Notebook on a nanobody against a DUF302 domain protein

The binder covers a surface of the target built from one face of a helix, the loop leading into it, and a neighboring loop and strand. The target is the DUF302 domain-containing protein from Desulfovibrio vulgaris, perhaps one domain of it, and the binder is a nanobody. Every structure and every outcome below is computed; nothing here is an assay result.

Target sequence: MNAPSPVHHCNAPAEVVWQRVLSMLETLGATVFCTVDHAANASKAGMELPFCRVAIFGKAEVGTPLMQTAPDIALDLPLRCMVREDAGRTVFIHLSPERLAKEYGIPDDHPSLRMMQGALRKLTAAAQGHTA
Starting binder, the first template: QVQLVETGGGLVQAGGSLRLSCVASGGTSNIVYIGWFRQAPGKERDFVAGIEIEEGITYYQDSVKGRFTISRDNAKNTVYLQMNSLKPEDTAVYYCKAIYPLSPTSTRYGDVWGRGTLVTVSS

The two are predicted to dock like this:
């Protein structure tokens, strides 16, 4: 059960917010394992979705200690974040590391939990145009 | 209606340089973002580089970082892609894409693609 993430509203077009997120992932040294373009996939199937892209990203140095602590957390790793449109507005969403940790019994002081929290704060700021 | 025309493609040897131009016309003062994409035969269009027009913030795919530079000449409504140290894997049709608000106060955006320009890099 994935905990709902906070919804972060962004004052820029979804493509711009997406590029900001990808650029920050690079700055953080994270690997982007893949991206999913749900709107493009819907279009190929003859259906419509507003802009919706997911990045699946991580660092082995962060994720491996979590899986050593709680092996089943691997089902919900690596991390995911999403940029989508909602009624003409751009929205950035990511998993809640606190809720993920609670679900799998990760201690509050686990170093990887703090690293995820820091990375997600930087990603959110970048998505909102605070890249300085 | 925004329209885009790419120019500057051609044949070049590996290690060479090309400069692509994306000339925008028709309501261009509202463009907020221009991106370059490329499509190799049998592949999907891939992002190459992009620029936020007002703030000048630039973005690059990892494989072109340090070799390609995106820039804009506001007076000519033109965005350039300077491509240096070209490699055979850079061979593709290059497209530009513009993003613009649908009205001056709109939070909804439209996009438009150019027709593309072919870049061939021989080994």
């Amino acid at each position: 059960m994935n905990a709902p993430s906070p919804v972060h509203h962004c004052n820029a077009p979804a493509e711009v917010v997406w590029q900001r997120v990808l650029s920050m992932l690079e700055t953080l040294g994270a690997t982007v394992f893949c991206t999913v373009d749900h709107a493009a996939n819907a279009s190929k199937a003859g259906m419509e979705l507003p802009f919706c892209r997911v990045a699946i990203f991580g660092k082995a140095e962060v994720g491996t200690p979590l899986m050593q602590t709680a092996p089943d957390i691997a089902l919900d790793l690596p991390l995911r974040c999403m940029v989508r449109e909602d009624a003409g507005r751009t929205v950035f969403i990511h998993l809640s590391p606190e809720r993920l940790a609670k679900e799998y019994g990760i201690p509050d002081d686990h170093p990887s939990l703090r690293m995820m929290q820091g990375a997600l704060r930087k990603l959110t700021a970048a998505a909102q145009g605070h890249t300085a | 209606q925004v329209q885009l025309v790419e120019t500057g493609g051609g044949l070049v040897q590996a290690g060479g340089s090309l400069r692509l131009s994306c000339v925008a016309s028709g309501g261009t003062s509202n463009i907020v973002y221009i991106g370059w994409f490329r499509q190799a035969p049998g592949k999907e269009r891939d992002f190459v580089a992009g620029i936020e027009i007002e703030e000048g913030i630039t973005y690059y795919q990892d494989s072109v970082k340090g070799r390609f530079t995106i820039s804009r000449d506001n007076a000519k409504n033109t965005v350039y892609l300077q491509m240096n140290s070209l490699k055979p894997e850079d061979t593709a049709v290059y497209y530009c894409k513009a993003i613009y608000p649908l009205s001056p106060t709109s939070t909804r955006y439209g996009d438009v693609w150019g027709r593309g320009t072919l870049v061939t890099v021989s080994s």

Residues are counted sequentially along each chain, not by an antibody scheme. On the target, the loop is Asn11 to Pro13, the helix runs through Glu15, Val16, Gln19, Arg20, Ser23 and Glu26, and the second loop is Ala87 and Gly88, followed by Arg89 in a strand. In the starting model, the binder's CDR1 places Val32 on the target's Pro13 and Tyr33 on Glu15 and Val16. In CDR2, Glu52 forms a salt bridge with the target's Arg20, and Tyr59 lies across Gln19, Arg20 and Ser23. In CDR3, Ile99 and Tyr109 both touch Pro13. From the framework, Glu44 pairs with the target's Lys44 and Lys65 with its Glu26, while Phe47 rests on Gln19.

The first step is the substitution Y59E in CDR2. Tyr59 covers the target's Gln19, Arg20 and Ser23 with a broad aromatic ring. The binder carrying Y59E is predicted to bind far worse than the template, which stays unchanged. The model no longer settles on a reliable placement, so there are no new contacts to read. Glutamate could in principle attract the target's Arg20, but it probably cannot replace the ring's contact area.

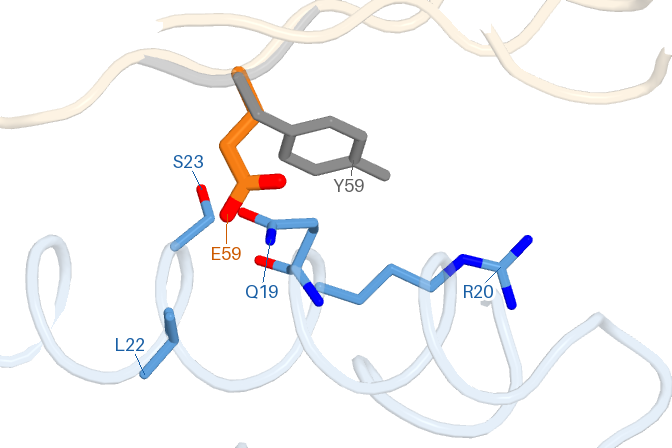
Close-up of Y59E laid onto the earlier pose, with the old side chain in gray, the new one in orange and the target's Gln19, Arg20, Leu22 and Ser23 in blue. Dashes in these pictures mark polar contacts in a single prediction; a bond that most other predictions lack is treated as absent in the text.

The next step makes two CDR3 substitutions together, I99F and Y109L. Ile99 touches the target's Pro13 and Glu15, and Tyr109 touches Pro13. Here is the call for the pair: predicted binding is far down, and the template stands. Neither new side chain has a dependable position. One residue gains bulk and the other loses its ring, and this step cannot say which matters more.

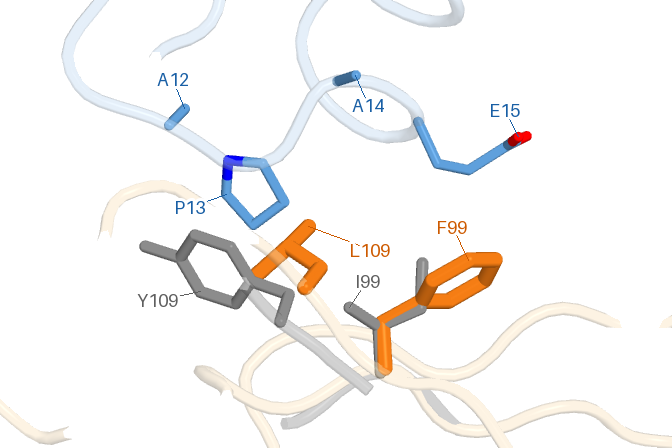
Close-up of I99F and Y109L laid onto the earlier pose, near the target's Ala12, Pro13, Ala14 and Glu15.

Now Tyr109 is changed alone, by Y109N. The tyrosine's recorded contact is still with the target's Pro13. Annotation for the binder: Y109N makes it bind the target far worse, by prediction, and it is not carried forward. The modelled complex loses its definition. Asparagine is small and polar, so it likely gives up the contact that an aromatic ring makes with proline.

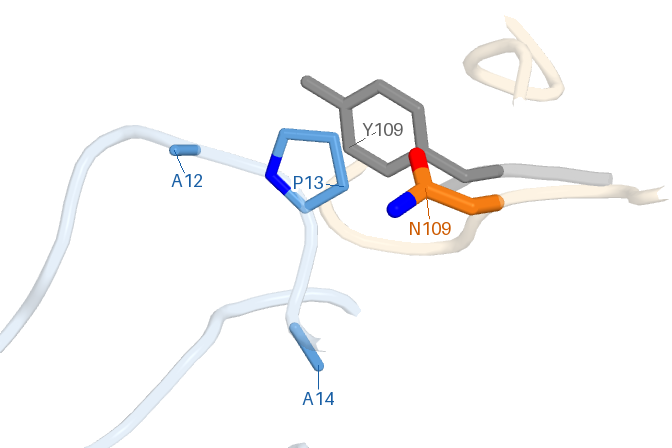
Close-up of Y109N laid onto the earlier pose, near the target's Ala12, Pro13 and Ala14.

Position 99 returns with I99A, which trims the isoleucine that reaches the target's Pro13 and Glu15. The binder carrying I99A is predicted to outperform the template, and it becomes the new template. Ala99 keeps Pro13 and lets go of Glu15. Elsewhere, the binder's Arg108 now hydrogen-bonds to the backbone of the target's Asp86 and Ala87, and Glu44 adds packing against Lys44. Tyr59 loses Arg20 and Ser23, and the binder's Asp62 no longer sits near the like-charged Glu26. A smaller side chain may let CDR3 settle closer, though that is an inference.

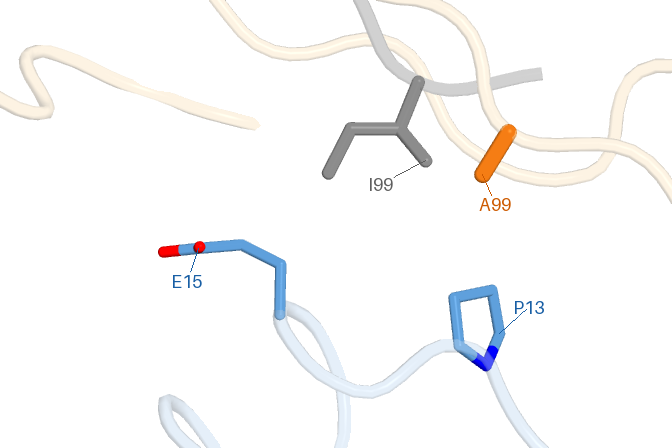
Close-up of I99A beside the target's Pro13 and Glu15.

In CDR1, the substitution is Y33K. Tyr33 lies against the target's Glu15 and Val16. Here is the call for Y33K: predicted binding is far down, and the template is kept. No trustworthy arrangement emerges for the lysine. A positive charge near Glu15 looks attractive on paper, but it seems not to make up for the lost aromatic surface beside Val16.

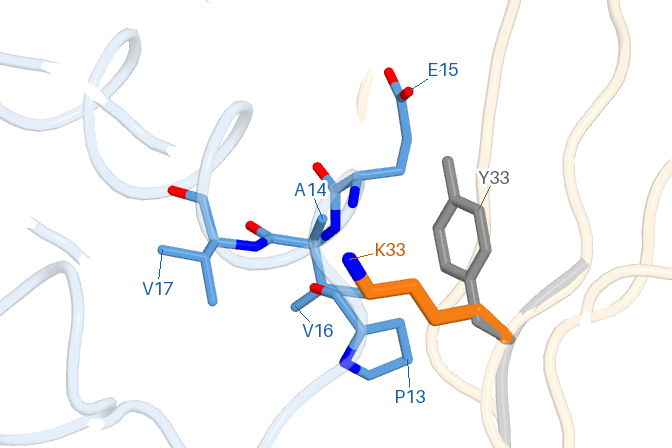
Close-up of Y33K laid onto the earlier pose, near the target's Pro13, Ala14, Glu15, Val16 and Val17.

The following step pairs E52I in CDR2 with T107W in CDR3. Glu52 packs on the target's Val16 and forms the salt bridge with Arg20, while Thr107 only grazes Asn11, Gly88 and Arg89. Annotation for the binder: the two together make it bind far worse, by prediction, so the template does not move. The interface is no longer modelled with confidence. Isoleucine cannot form a salt bridge, and tryptophan is much larger than threonine; either change could be responsible.

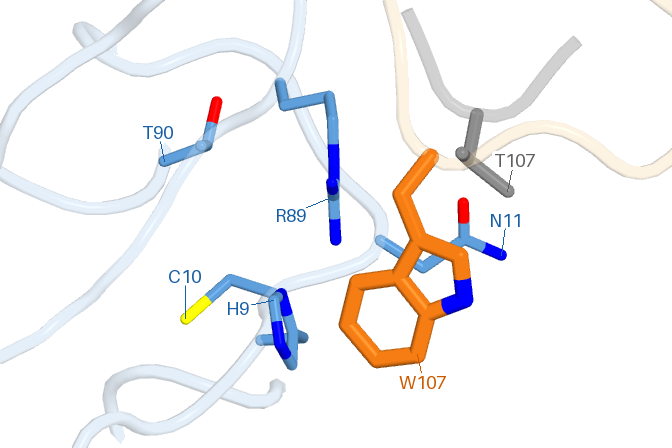
Close-up of T107W near the target's His9, Cys10, Asn11, Arg89 and Thr90.

Y33F removes only the hydroxyl from the CDR1 tyrosine, which sits on the target's Glu15 and Val16. The binder carrying Y33F is predicted to outperform the template and replaces it. Phe33 holds the same two target residues, and the binder's Thr107 now packs on Asn11. The hydroxyl made no recorded hydrogen bond, so losing it may cost little while the ring stays in place.

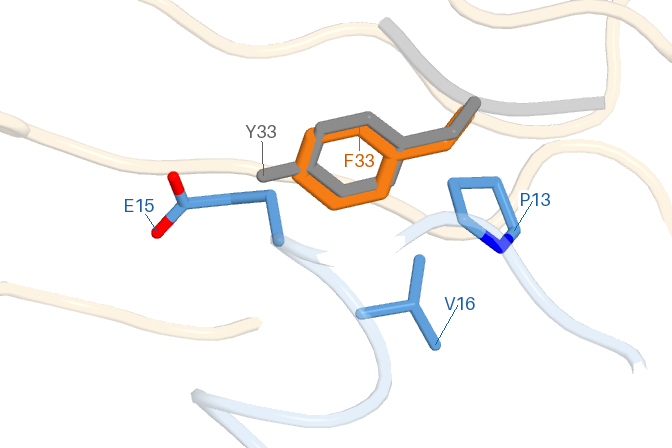
Close-up of Y33F against the target's Pro13, Glu15 and Val16.

With phenylalanine now at 33, F33L tests a greasy side chain without a ring at the same place, over the target's Glu15 and Val16. Here is the call for F33L: predicted binding is far down, and Phe33 stays. The pose becomes uncertain. Leucine is hydrophobic too, so the flat aromatic face itself appears to matter here.

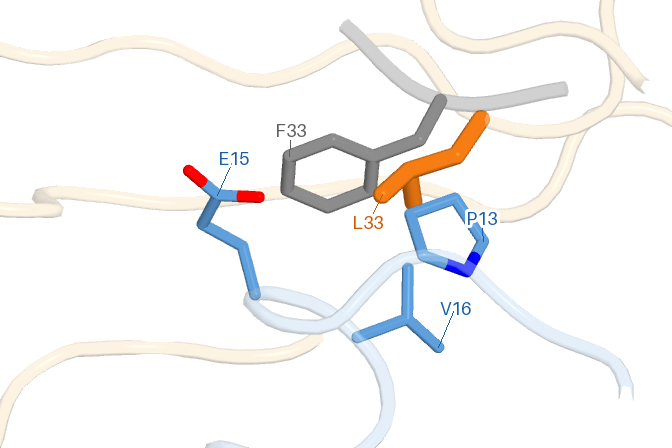
Close-up of F33L near the target's Pro13, Glu15 and Val16.

Two arginines come in together, F33R in CDR1 and T107R in CDR3. Phe33 covers the target's Glu15 and Val16, and Thr107 packs on Asn11. Annotation for the binder: the double substitution makes it bind far worse, by prediction, and the template remains. Neither arginine can be placed reliably. Position 33 again loses its ring, and Arg107 would add positive charge close to the target's Arg89, but the two effects cannot be separated.

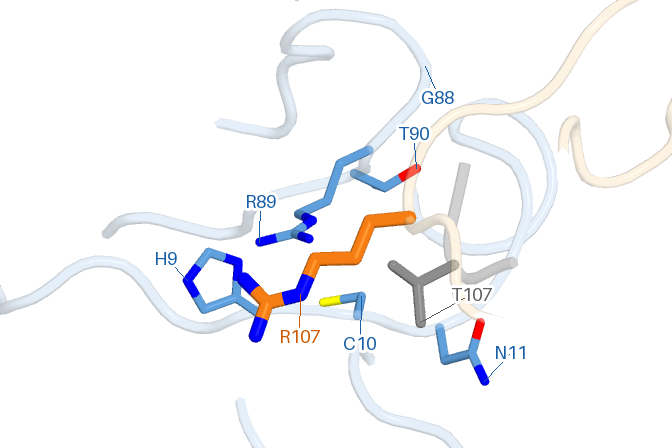
Close-up of T107R laid onto the earlier pose, near the target's His9, Cys10, Asn11, Gly88, Arg89 and Thr90.

E52W changes the CDR2 glutamate on its own. Glu52 packs on the target's Val16 and pairs with Arg20. The binder carrying E52W is predicted to fall far short of the template, which is retained. The model offers no settled contacts for the tryptophan. It brings plenty of surface but no negative charge, so the loss of the salt bridge to Arg20 is a likely part of the cost.

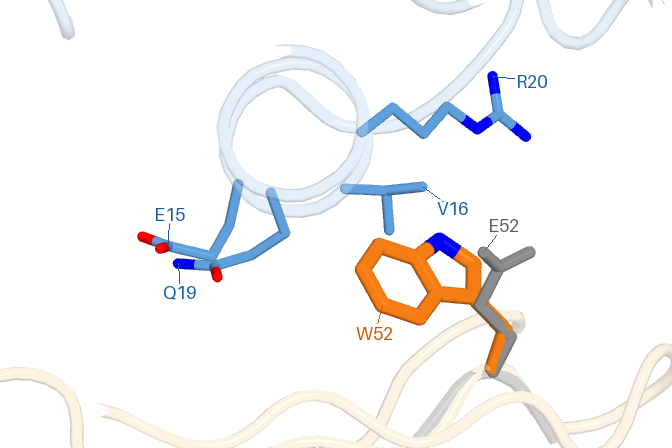
Close-up of E52W laid onto the earlier pose, near the target's Glu15, Val16, Gln19 and Arg20.

Three CDR3 substitutions arrive at once: A99D, T107N and D111S. Ala99 touches the target's Pro13, Thr107 packs on Asn11, and Asp111 has no steady contact with the target. Here is the call for the trio: predicted binding is up, and all three enter the template. Asp99 still packs on Pro13, Asn107 adds a hydrogen bond to the target's Asn11, and Ser111 remains without contact. The new hydrogen bond may help, but the gain belongs to the set.

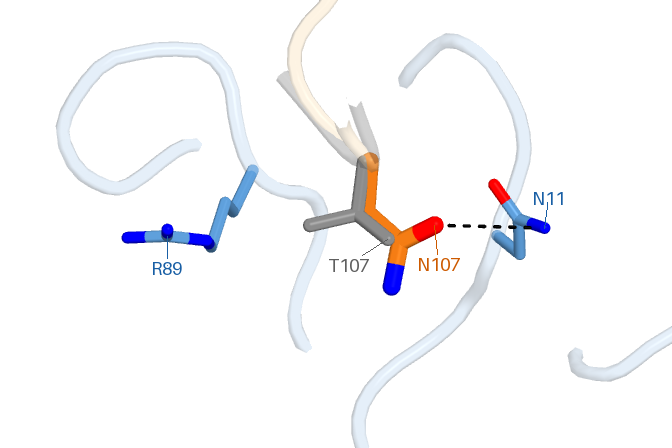
Close-up of T107N near the target's Asn11 and Arg89.

T105G replaces a CDR3 threonine that has no steady contact with the target. Annotation for the binder: T105G makes it bind no differently, by prediction, and the template is left as it is. Gly105 touches nothing on the target either, which fits a position that lies outside the interface.

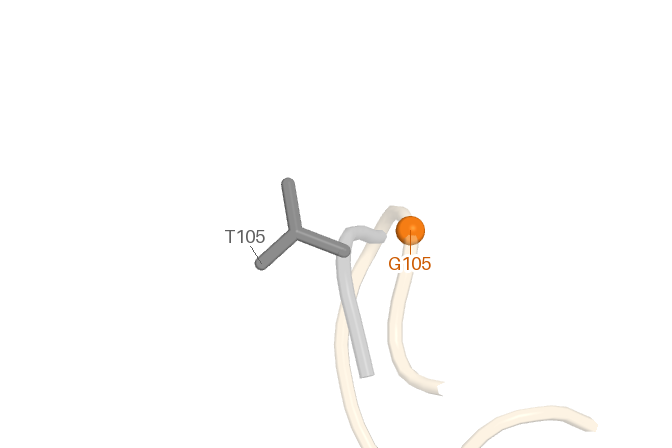
Close-up of T105G, with no target residue near enough to be drawn.

Back in CDR2, Y59M swaps the tyrosine that now packs on the target's Gln19 and Arg20. The binder carrying Y59M is predicted to bind far worse than the template, so Tyr59 is kept. This time the contacts are readable: Met59 holds Gln19, picks up Val16 and loses Arg20, and the binder's Tyr109 drops its hydrogen bond to Asn11. Methionine is hydrophobic but has no ring, and that seems to be too little for this polar stretch of helix.

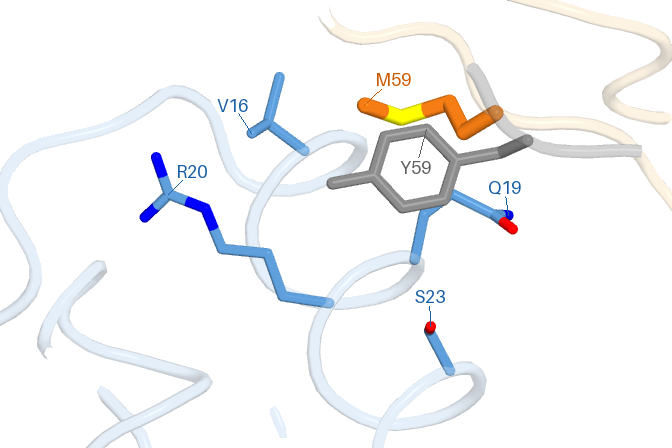
Close-up of Y59M near the target's Val16, Gln19, Arg20 and Ser23.

F33W puts a larger aromatic in CDR1, where Phe33 covers the target's Glu15 and Val16. Here is the call for F33W: predicted binding is flat, and phenylalanine stays in the template. Trp33 keeps both residues and reaches Gln19 as well. The position appears to accept a bigger ring, but the added contact brings no predicted gain.

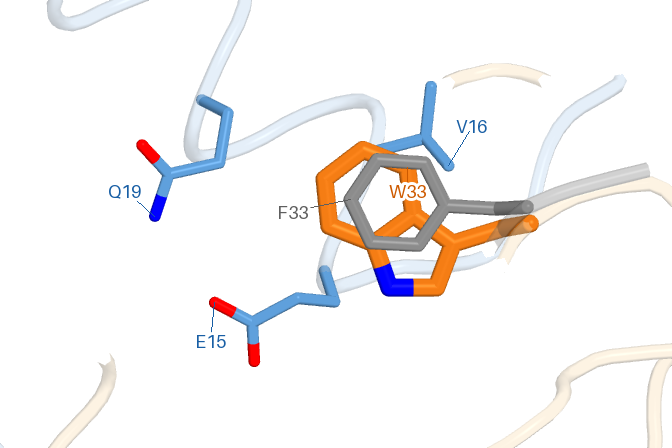
Close-up of F33W over the target's Glu15, Val16 and Gln19.

Next come Y59V in CDR2 and D99S in CDR3. Tyr59 packs on the target's Gln19 and Arg20, and Asp99 on Pro13. Annotation for the binder: the pair makes it bind far worse, by prediction, and neither is carried forward. Both residues lose any well-defined placement. Valine is far smaller than tyrosine and has no ring, a plausible cause, though the share owed to Ser99 is unknown.

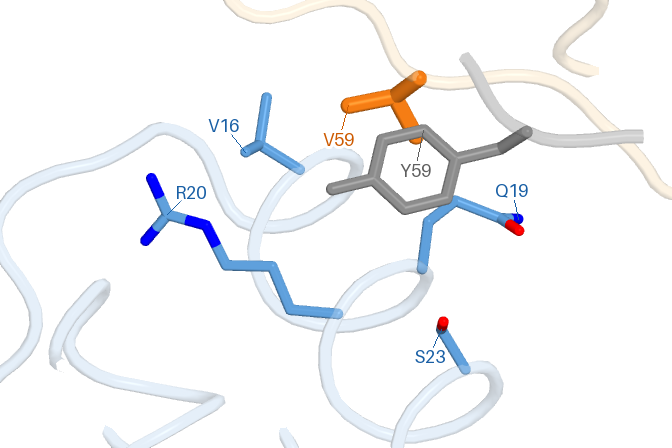
Close-up of Y59V near the target's Val16, Gln19, Arg20 and Ser23.

F33Y restores the original CDR1 tyrosine, and Y109R comes with it. Phe33 covers the target's Glu15 and Val16. By now Tyr109 is busy: it packs on Asn11, Ala12 and Pro13, its side chain hydrogen-bonds to Asn11, and its backbone bonds with that of Gly88. The binder with both substitutions is predicted to trail the template by a wide margin, and the template holds. No credible pose remains. Since tyrosine served at 33 earlier, the arginine, which lacks a ring to lay on Pro13, is the likelier culprit, but the pair is not resolved.

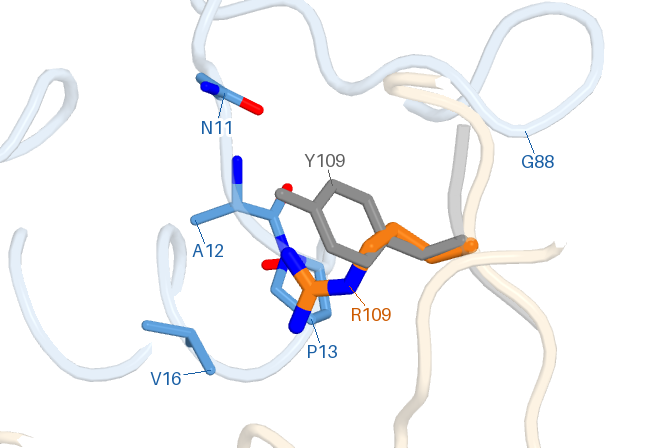
Close-up of Y109R laid onto the earlier pose, near the target's Asn11, Ala12, Pro13, Val16 and Gly88.

Another CDR3 pair follows, P101R and Y109F. Pro101 has no steady contact with the target, while Tyr109 has the contacts just described. Here is the call for the pair: predicted binding is up, and both join the template. Arg101 now hydrogen-bonds to the target's Asn11. Phe109 keeps its packing on Asn11, Ala12 and Pro13 and the backbone bond with Gly88, but gives up the tyrosine's hydrogen bonds to Asn11. The binder's Asn107 stops packing on Asn11. Arg101 may make up for the missing hydroxyl, though the two changes are not tested apart.

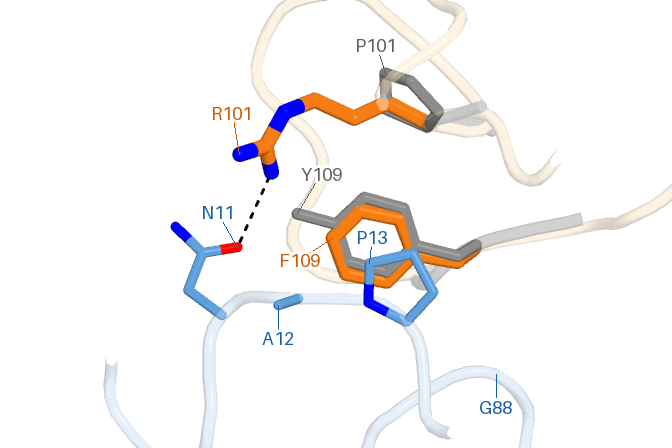
Close-up of P101R and Y109F near the target's Asn11, Ala12, Pro13 and Gly88.

The last step combines D99T, R108Y and F109M in CDR3. Asp99 packs on the target's Pro13. Arg108 hydrogen-bonds to the backbone of Ala87 and packs on Gly88 and Arg89, despite the like charge of Arg89. Phe109 covers Asn11 to Pro13. Annotation for the binder: the three together make it bind far worse, by prediction, and the template stands. The contacts dissolve into an uncertain pose. The lost ring at 109 and the lost arginine at 108 are both candidates, with no way to choose between them.

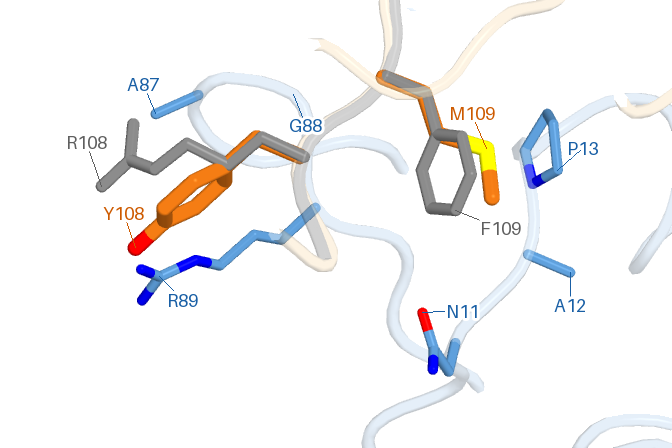
Close-up of R108Y and F109M laid onto the earlier pose, near the target's Asn11, Ala12, Pro13, Ala87, Gly88 and Arg89.

The overall best is therefore the template that includes P101R and Y109F. It is predicted to bind far better than the starting binder, and its modelled interface is confident. It differs from the start by Y33F, I99D, P101R, T107N, Y109F and D111S.

Final binder: QVQLVETGGGLVQAGGSLRLSCVASGGTSNIVFIGWFRQAPGKERDFVAGIEIEEGITYYQDSVKGRFTISRDNAKNTVYLQMNSLKPEDTAVYYCKADYRLSPTSNRFGSVWGRGTLVTVSS

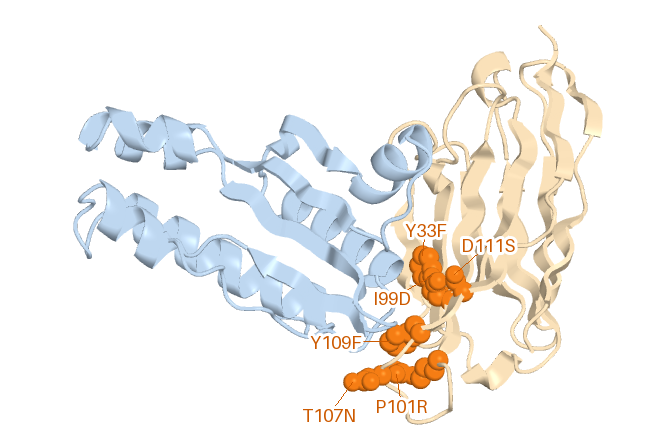
The whole final complex, with the target in pale blue, the binder in pale orange and the side chains that differ from the start as orange spheres.

Taken together, the predictions favor a binder that lays aromatic rings on this target's helix and the loop before it. Position 33 wants a ring over Glu15 and Val16: phenylalanine is preferred to tyrosine, tryptophan does equally well, and leucine and lysine fail. Position 59 wants tyrosine over Gln19 and Arg20, since glutamate and methionine each fail alone. Position 109 wants an aromatic against Pro13; asparagine fails alone, and phenylalanine succeeds alongside Arg101. Position 52 should keep its glutamate for the target's Arg20, as tryptophan in its place is costly. Position 99 favors a small side chain over isoleucine; aspartate is accepted there, but only as part of a set, and the failures with phenylalanine, serine and threonine all came with other changes. Polar side chains at 101 and 107 can reach the target's Asn11 or Arg89, though their separate worth is untested, and Arg108 appears worth keeping for the backbone of Ala87. What to avoid is trading a ring for a charge or a flexible chain, or giving up the negative charge that faces Arg20.